Q: How does a binder grip a surface made mostly of strands, where hydrophobic side chains lie among charged and polar ones? That is the problem a 76-residue minibinder faces on UPF0145 protein Dred_2155 from Desulforamulus reducens.

The target is: MIITTTGIIEGKPIRQYFGLVNGEAIMGANVVRDIFASITDIVGGRSGAYESKLAHAREIALEEMTEQARRMGANAIVGVDLDYEVIREGMLMVSASGTAVQI

The starting binder is: PSLAERLAALAKRLIRFAIITVGRIVRKAIKVEEEENGKMSPKERKEFAKEIAKKALPIVLRKIARNMPRTLKKAQ

Co-folded model of the target and the binder:
């Protein structure tokens, strides 16, 4: 599955549009607090743990979006955006969205 | 089908997408809340779900709007 933030892929015309796809991961207060605590300790060599937690949330969101596109028969997703949204105090959502296509 | 009919069909698909997506977000938020703070009573869960849906709906609508030009190409 090809994933891009651009609306097209140079040299590969879009043959079909399947529609909007979305995926998300939600982090609660304990995880959000741990991420911010890890940022303050970066000089102490703990940046790997912070990056791992945040990267994992992004991976979950992207994989869920990708699975939706795959079920539609797509081989690419264009116009992909990643957003970080506060859905309540202490709860952060990583959201991926884009347009499933066939190239 | 007329343009009006194609736009109506598109609107139905987008409404269904929004309902399903908000529902998925609500379910995930409930799971996270209960993992951190313990099981909610049925009444507490219903109120929590309303709170989350209220926050999630405008987020999902914004994603629909951002992707509308490509979504209209599918309708053609």
């Amino acid at each position: 599955m090809i994933i891009t933030t651009t609306g097209i892929i140079e040299g590969k015309p879009i043959r079909q549009y399947f529609g909007l796809v979305n995926g998300e991961a939600i982090m609660g207060a304990n995880v959000v607090r741990d991420i911010f605590a890890s940022i303050t300790d970066i000089v102490g060599g703990r940046s790997g743990a912070y990056e791992s937690k945040l990267a994992h949330a992004r991976e979950i969101a992207l994989e869920e979006m990708t699975e939706q596109a795959r079920r539609m028969g797509a081989n690419a997703i264009v116009g992909v955006d990643l957003d970080y949204e506060v859905i309540r105090e202490g709860m952060l959502m990583v959201s991926a969205s884009g347009t499933a296509v066939q190239i | 089908p007329s343009l009006a009919e194609r736009l109506a069909a598109l609107a139905k698909r987008l409404i269904r997408f929004a309902i399903i997506t908000v529902g998925r977000i609500v379910r995930k938020a409930i799971k996270v809340e209960e993992e951190e703070n313990g099981k909610m009573s049925p009444k507490e869960r219903k109120e929590f779900a309303k709170e989350i849906a209220k926050k999630a709906l405008p987020i999902v609508l914004r994603k629909i709007a951002r992707n509308m030009p490509r979504t209209l190409k599918k309708a053609q």

A: It has to cover nonpolar patches while leaving polar groups with partners or water. All structures and binding outcomes here are computed estimates, and none has been measured.

Q: The first trial is N67M. Binder Asn67, in helix 2, touches target Leu20 and hydrogen-bonds to Thr99. Is predicted binding stronger or weaker?

A: Neither; about equal. Methionine lies against target Leu20, Ser97 and Gly98, perhaps offsetting the lost hydrogen bond. The starting design remains the current lead, and only improvements replace it.

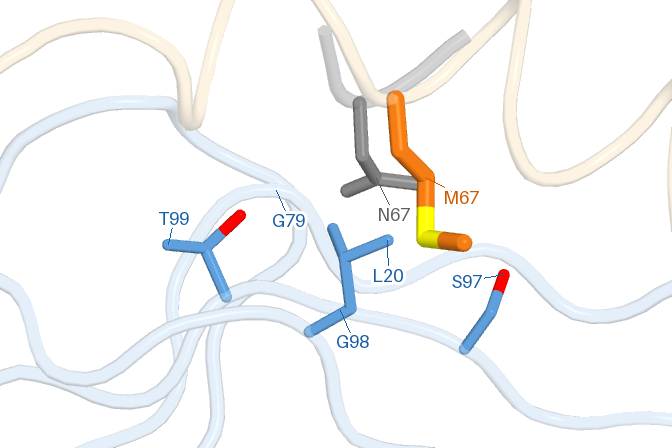
N67M near target Leu20, Ser97, Gly98 and Thr99, with the old side chain gray, the new one orange and target residues blue. These views use one predicted model apiece and draw its polar contacts as dashes; the description keeps to bonds found in a majority of the models.

Q: Binder Arg70 touches target Tyr17 and hydrogen-bonds to Thr99. What's the predicted effect of R70L?

A: Neutral. Leucine keeps target Tyr17 but loses Thr99, suggesting that this hydrogen bond is dispensable.

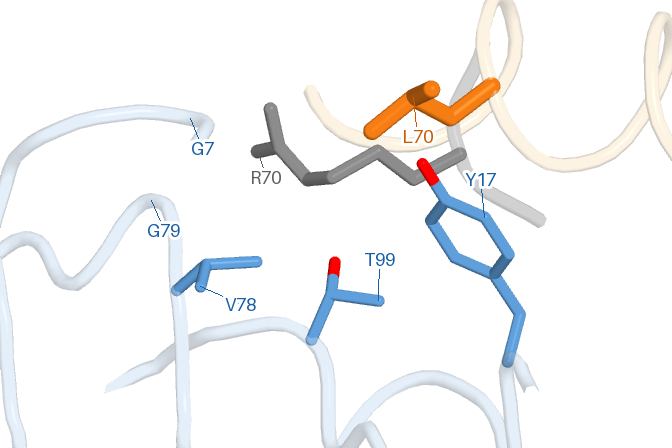
R70L near target Tyr17 and Thr99.

Q: Binder Lys74 rests against target Tyr17 and Phe18. I wonder how K74I affects recognition.

A: Predicted recognition improves, and K74I enters the current lead. Isoleucine meets the same aromatic residues, which probably suit a compact hydrocarbon better than a flexible, charged chain.

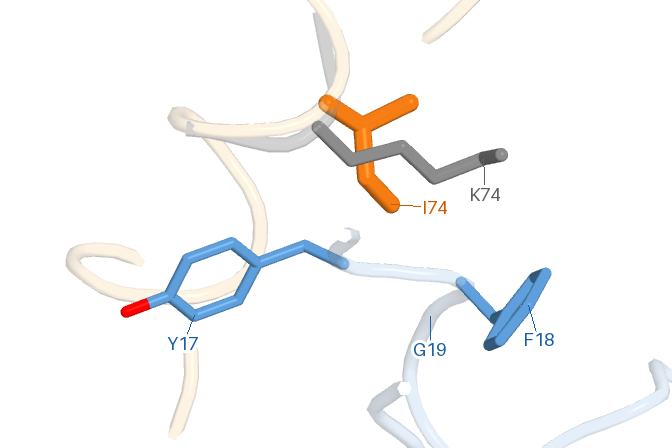
K74I beside target Tyr17 and Phe18.

Q: Binder Ile64 touches target Leu20. How would binding shift with I64L?

A: It would likely weaken, by the prediction. Leucine still reaches target Leu20, but neighbouring binder Lys63 loses contact with target Asn22 and Ser97. Where the side chain branches may matter to the local fit.

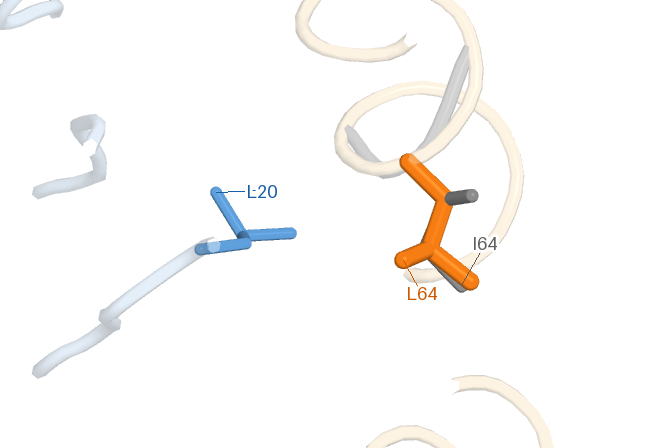
I64L beside target Leu20.

Q: Binder Lys73 lies against target Tyr17. Is binding with K73V stronger or weaker?

A: Weaker, as modelled. Valine keeps that contact, while binder Arg66 loses its salt bridge to target Asp83. Valine's poorer fit to helices may also contribute.

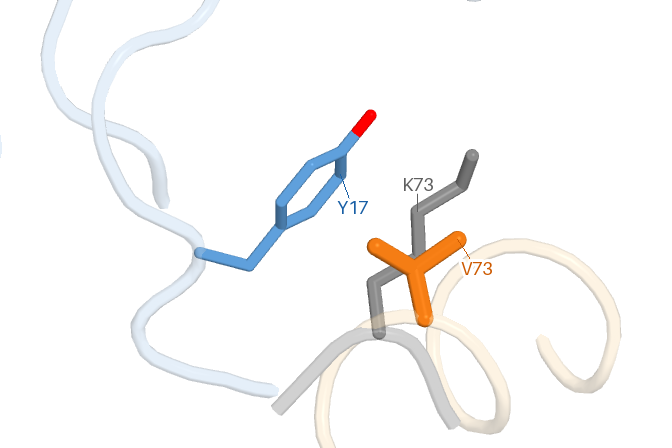
K73V beside target Tyr17.

Q: Binder Phe17 covers target Leu20, Val21 and Asn22; binder Ile25 meets target Glu24 and Met93; binder Glu51 pairs with target Arg88. What's the effect of F17L+I25L+E51I?

A: Strongly negative, in the prediction. Leu17 retains only target Leu20, Leu25 keeps its predecessor's partners, and Ile51 gives up the salt bridge. Losing the broad aromatic ring is a plausible cause, but the trial cannot separate the substitutions.

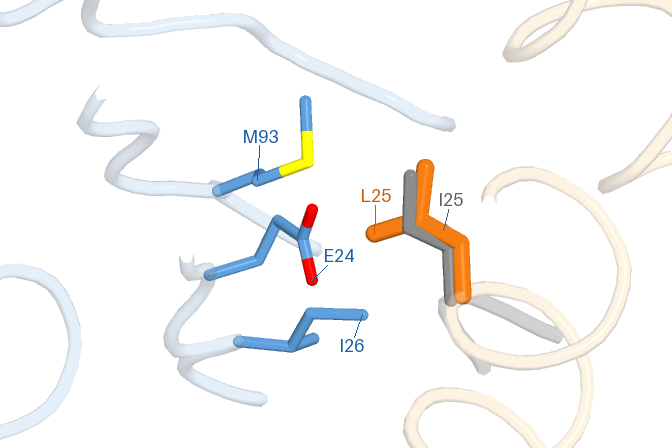
I25L near target Glu24, Ile26 and Met93.

Q: Binder Lys28 salt-bridges to target Glu24 and Glu64 and bonds to the Glu24 backbone. Binder Ile52 touches target Arg88, and binder Arg70 meets target Tyr17 and Thr99. What does K28N+I52V+R70M do to recognition?

A: Predicted recognition suffers badly. Asn28 and Val52 only graze the target, although Met70 reaches target Gly7, Tyr17, Val78 and Thr99. Removing a positive charge from an acidic patch is a likely cost, though it is not isolated here.

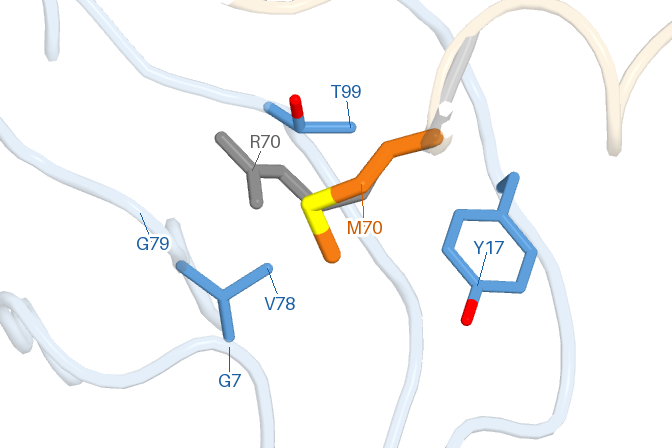
R70M among target Gly7, Tyr17, Val78 and Thr99.

Q: How would binding shift with E51D, which shortens the binder glutamate paired with target Arg88?

A: It is not expected to shift. Aspartate has no lasting target contact, so that salt bridge seems to add little.

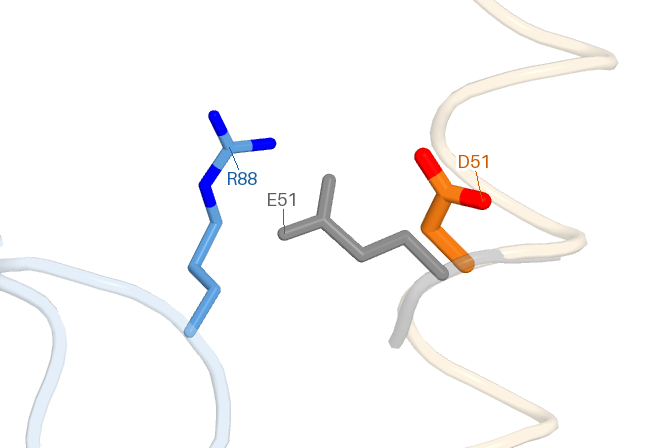
E51D near target Arg88.

Q: Binder Leu7, Ala18 and Ala75 make no consistent target contact. Is binding with L7Y+A18V+A75V stronger or weaker?

A: Slightly stronger, as predicted, and all three join the current lead. The new residues also stay off the target, so the contacts don't explain the gain.

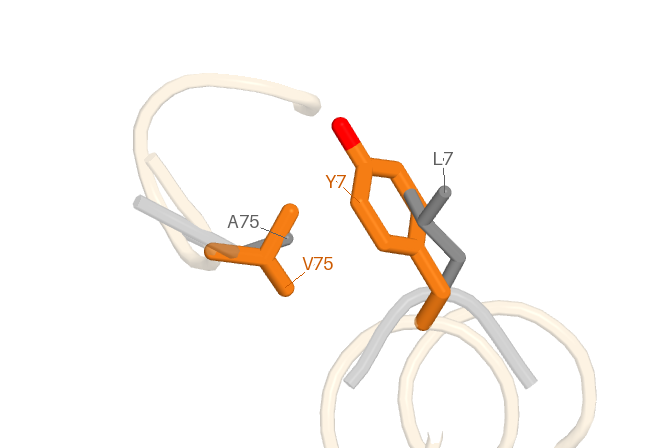
L7Y and A75V, with no target residue close enough to draw.

Q: Binder Arg13, in helix 1, hydrogen-bonds to the backbone of target Phe18. What's the predicted effect of R13V?

A: Negative. Valine's side chain cannot donate a hydrogen bond and loses touch with the target, which probably accounts for the drop.

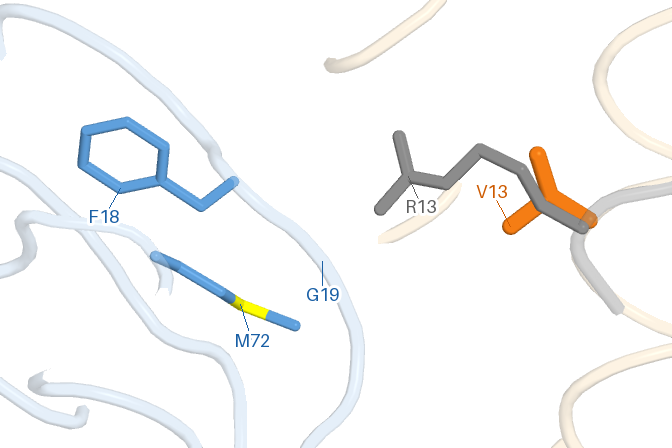
R13V near target Phe18, Gly19 and Met72.

Q: Binder Thr21 only brushes target Asn22 and Glu24. I wonder what T21N does to recognition.

A: Predicted recognition looks essentially the same. Asparagine gains a hydrogen bond to target Asn22, but this may merely replace bonds to water.

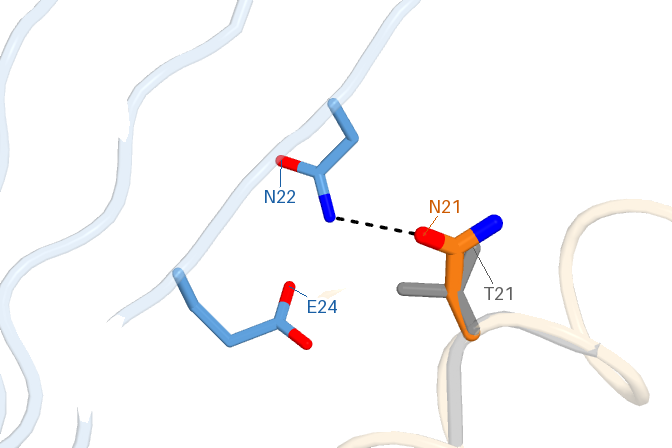
T21N near target Asn22 and Glu24.

Q: Binder Glu36 touches target Gly28 and Asn30 and bonds to the backbone of Ala29 and Asn30. How would binding shift with E36W?

A: Probably not at all, by the prediction. Tryptophan touches only target Asn30, so those exposed-edge hydrogen bonds appear to be optional.

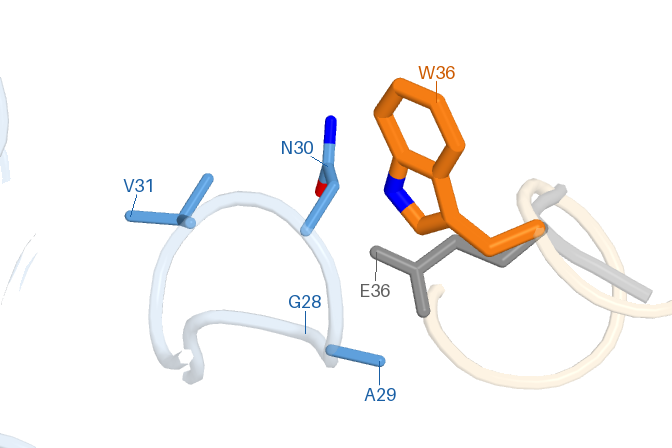
E36W near target Gly28, Ala29 and Asn30.

Q: Binder Ala4 and Val60 lack steady target partners, while Arg13 bonds to target Phe18. Is binding with A4P+R13Q+V60T stronger or weaker?

A: Neither; it is predicted to be about equal. Pro4 and Thr60 remain off the target. Gln13 preserves the backbone bond that valine loses, suggesting that a donor matters more here than a charge.

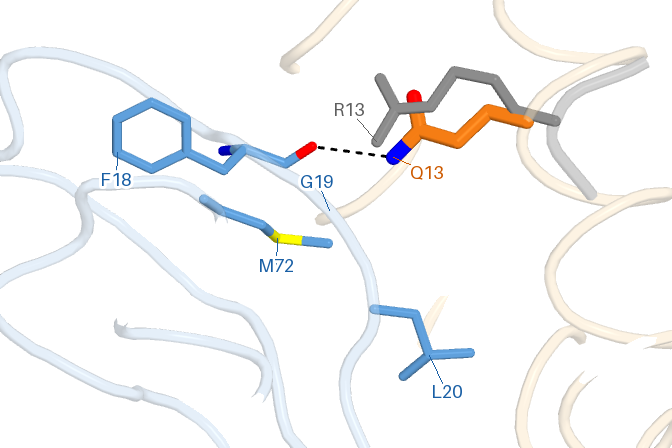
R13Q near target Phe18, Gly19 and Leu20.

Q: What's the predicted effect of R70P, at the binder arginine that meets target Tyr17 and Thr99?

A: Negative. Proline touches both but lacks the hydrogen bond. Since leucine loses that bond harmlessly, the likelier problem is proline disturbing helix 2.

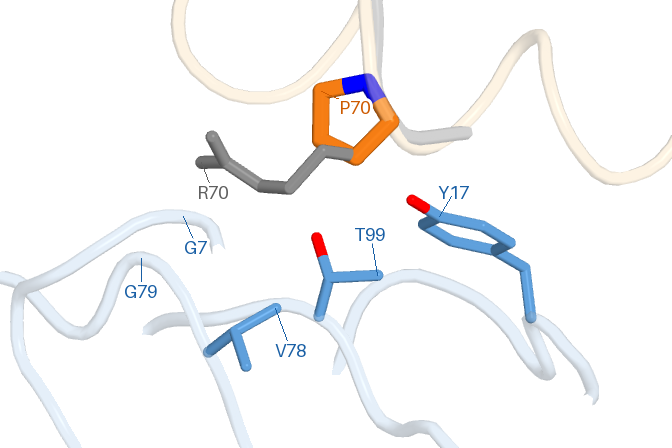
R70P near target Tyr17 and Thr99.

Q: Binder Ile74 sits against target Tyr17 and Phe18. How does I74W affect recognition?

A: Modelled recognition suffers greatly. Tryptophan touches target Phe18 and Gly19 and even bonds to the Phe18 backbone, but it leaves Tyr17. It may be too bulky to sit against both aromatic residues, as isoleucine and lysine do.

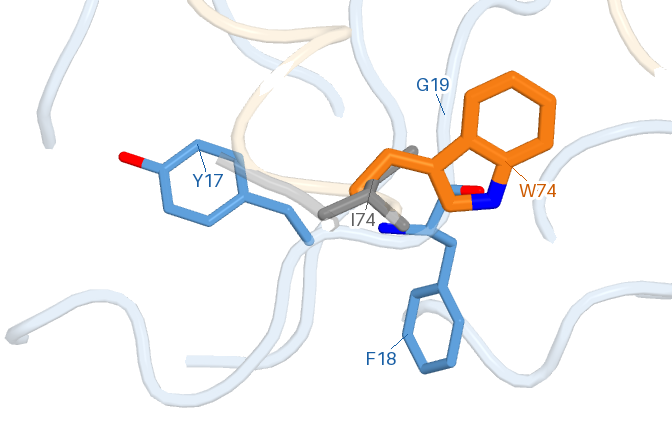
I74W beside target Tyr17, Phe18 and Gly19.

Q: Binder Thr71 just grazes target Leu20. How would binding shift with T71L?

A: It is predicted to strengthen, and T71L enters the current lead. Leucine settles against target Gly19 and Leu20, probably burying nonpolar surface that the short, polar threonine leaves open.

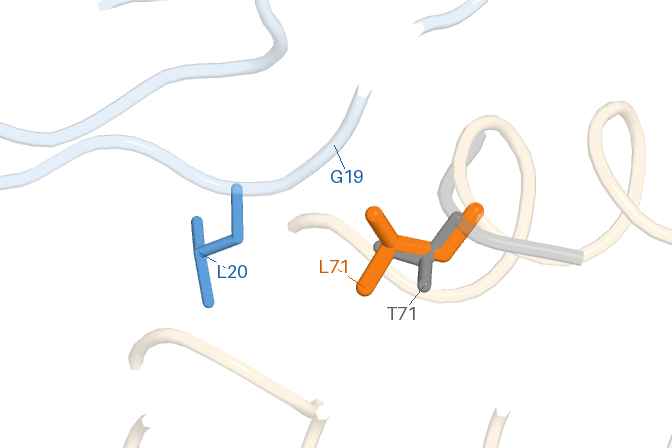
T71L beside target Gly19 and Leu20.

Q: Binder Lys12 and the loop residue Lys39 have no regular target contact, while Arg13 holds the target's Phe18 backbone. Is binding with K12A+R13Q+K39P stronger or weaker?

A: About equal, as computed. Ala12 and Pro39 gain no partners, and glutamine again keeps the hydrogen bond, consistent with a need for a donor there.

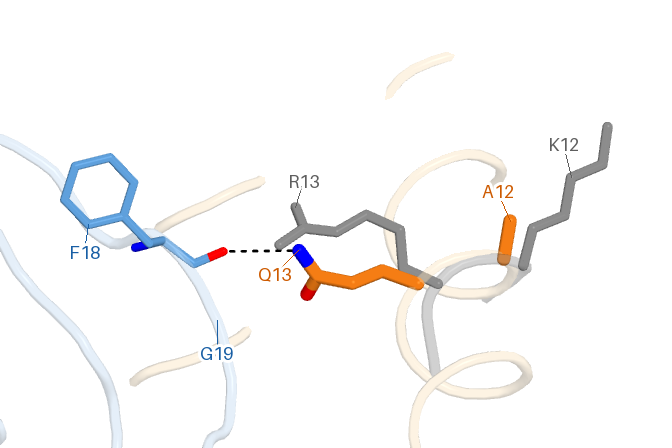
R13Q and K12A with target Phe18 and Gly19.

Q: What's the predicted effect of E36S, at the binder glutamate bonded to the backbone of target Ala29 and Asn30?

A: Neutral. Serine only skims target Gly28 and Ala29. With small and large replacements both tolerated, this position seems to contribute little.

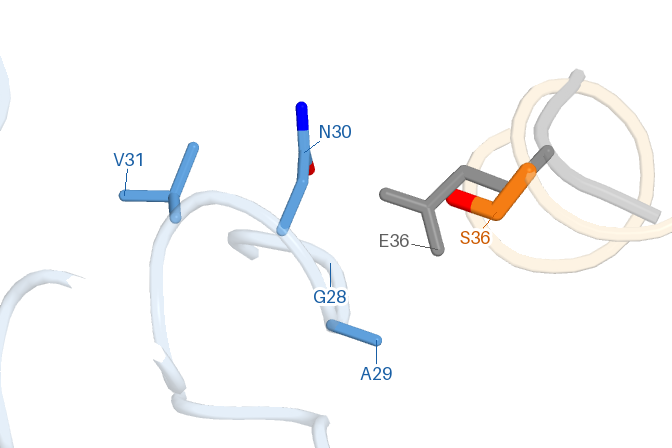
E36S near target Gly28, Ala29 and Asn30.

Q: Which design comes out best overall?

A: The one carrying L7Y+A18V+T71L+K74I+A75V. It is predicted to bind far better than the start, and its interface is modelled with confidence.

Its sequence is: PSLAERYAALAKRLIRFVIITVGRIVRKAIKVEEEENGKMSPKERKEFAKEIAKKALPIVLRKIARNMPRLLKIVQ

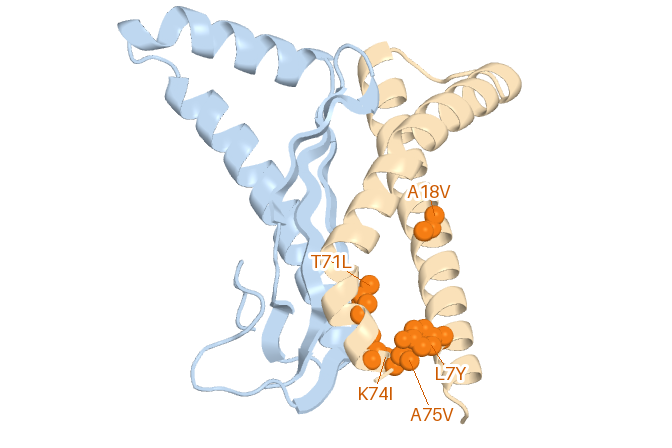
The final complex, with the target pale blue, the binder pale orange and side chains that differ from the start as orange spheres.

Q: What does this target want from a binder?

A: The predictions favor medium-sized aliphatic side chains near the end of helix 2: binder Leu71 against target Gly19 and Leu20, and binder Ile74 against target Tyr17 and Phe18. On the binder they also favor a long hydrogen-bond donor at 13, isoleucine over leucine at 64, and lysine over valine at 73.

They support keeping binder Phe17 over target Leu20 to Asn22, and binder Lys28 beside target Glu24 and Glu64. That evidence comes only from combined substitutions, so binder Ile25 and Ile52 may matter too.

Binder positions 21, 36, 51 and 67 tolerate the single replacements tried, and 70 accepts leucine. The predictions argue against valine at 13, proline at 70 and, especially, a side chain as bulky as tryptophan at 74.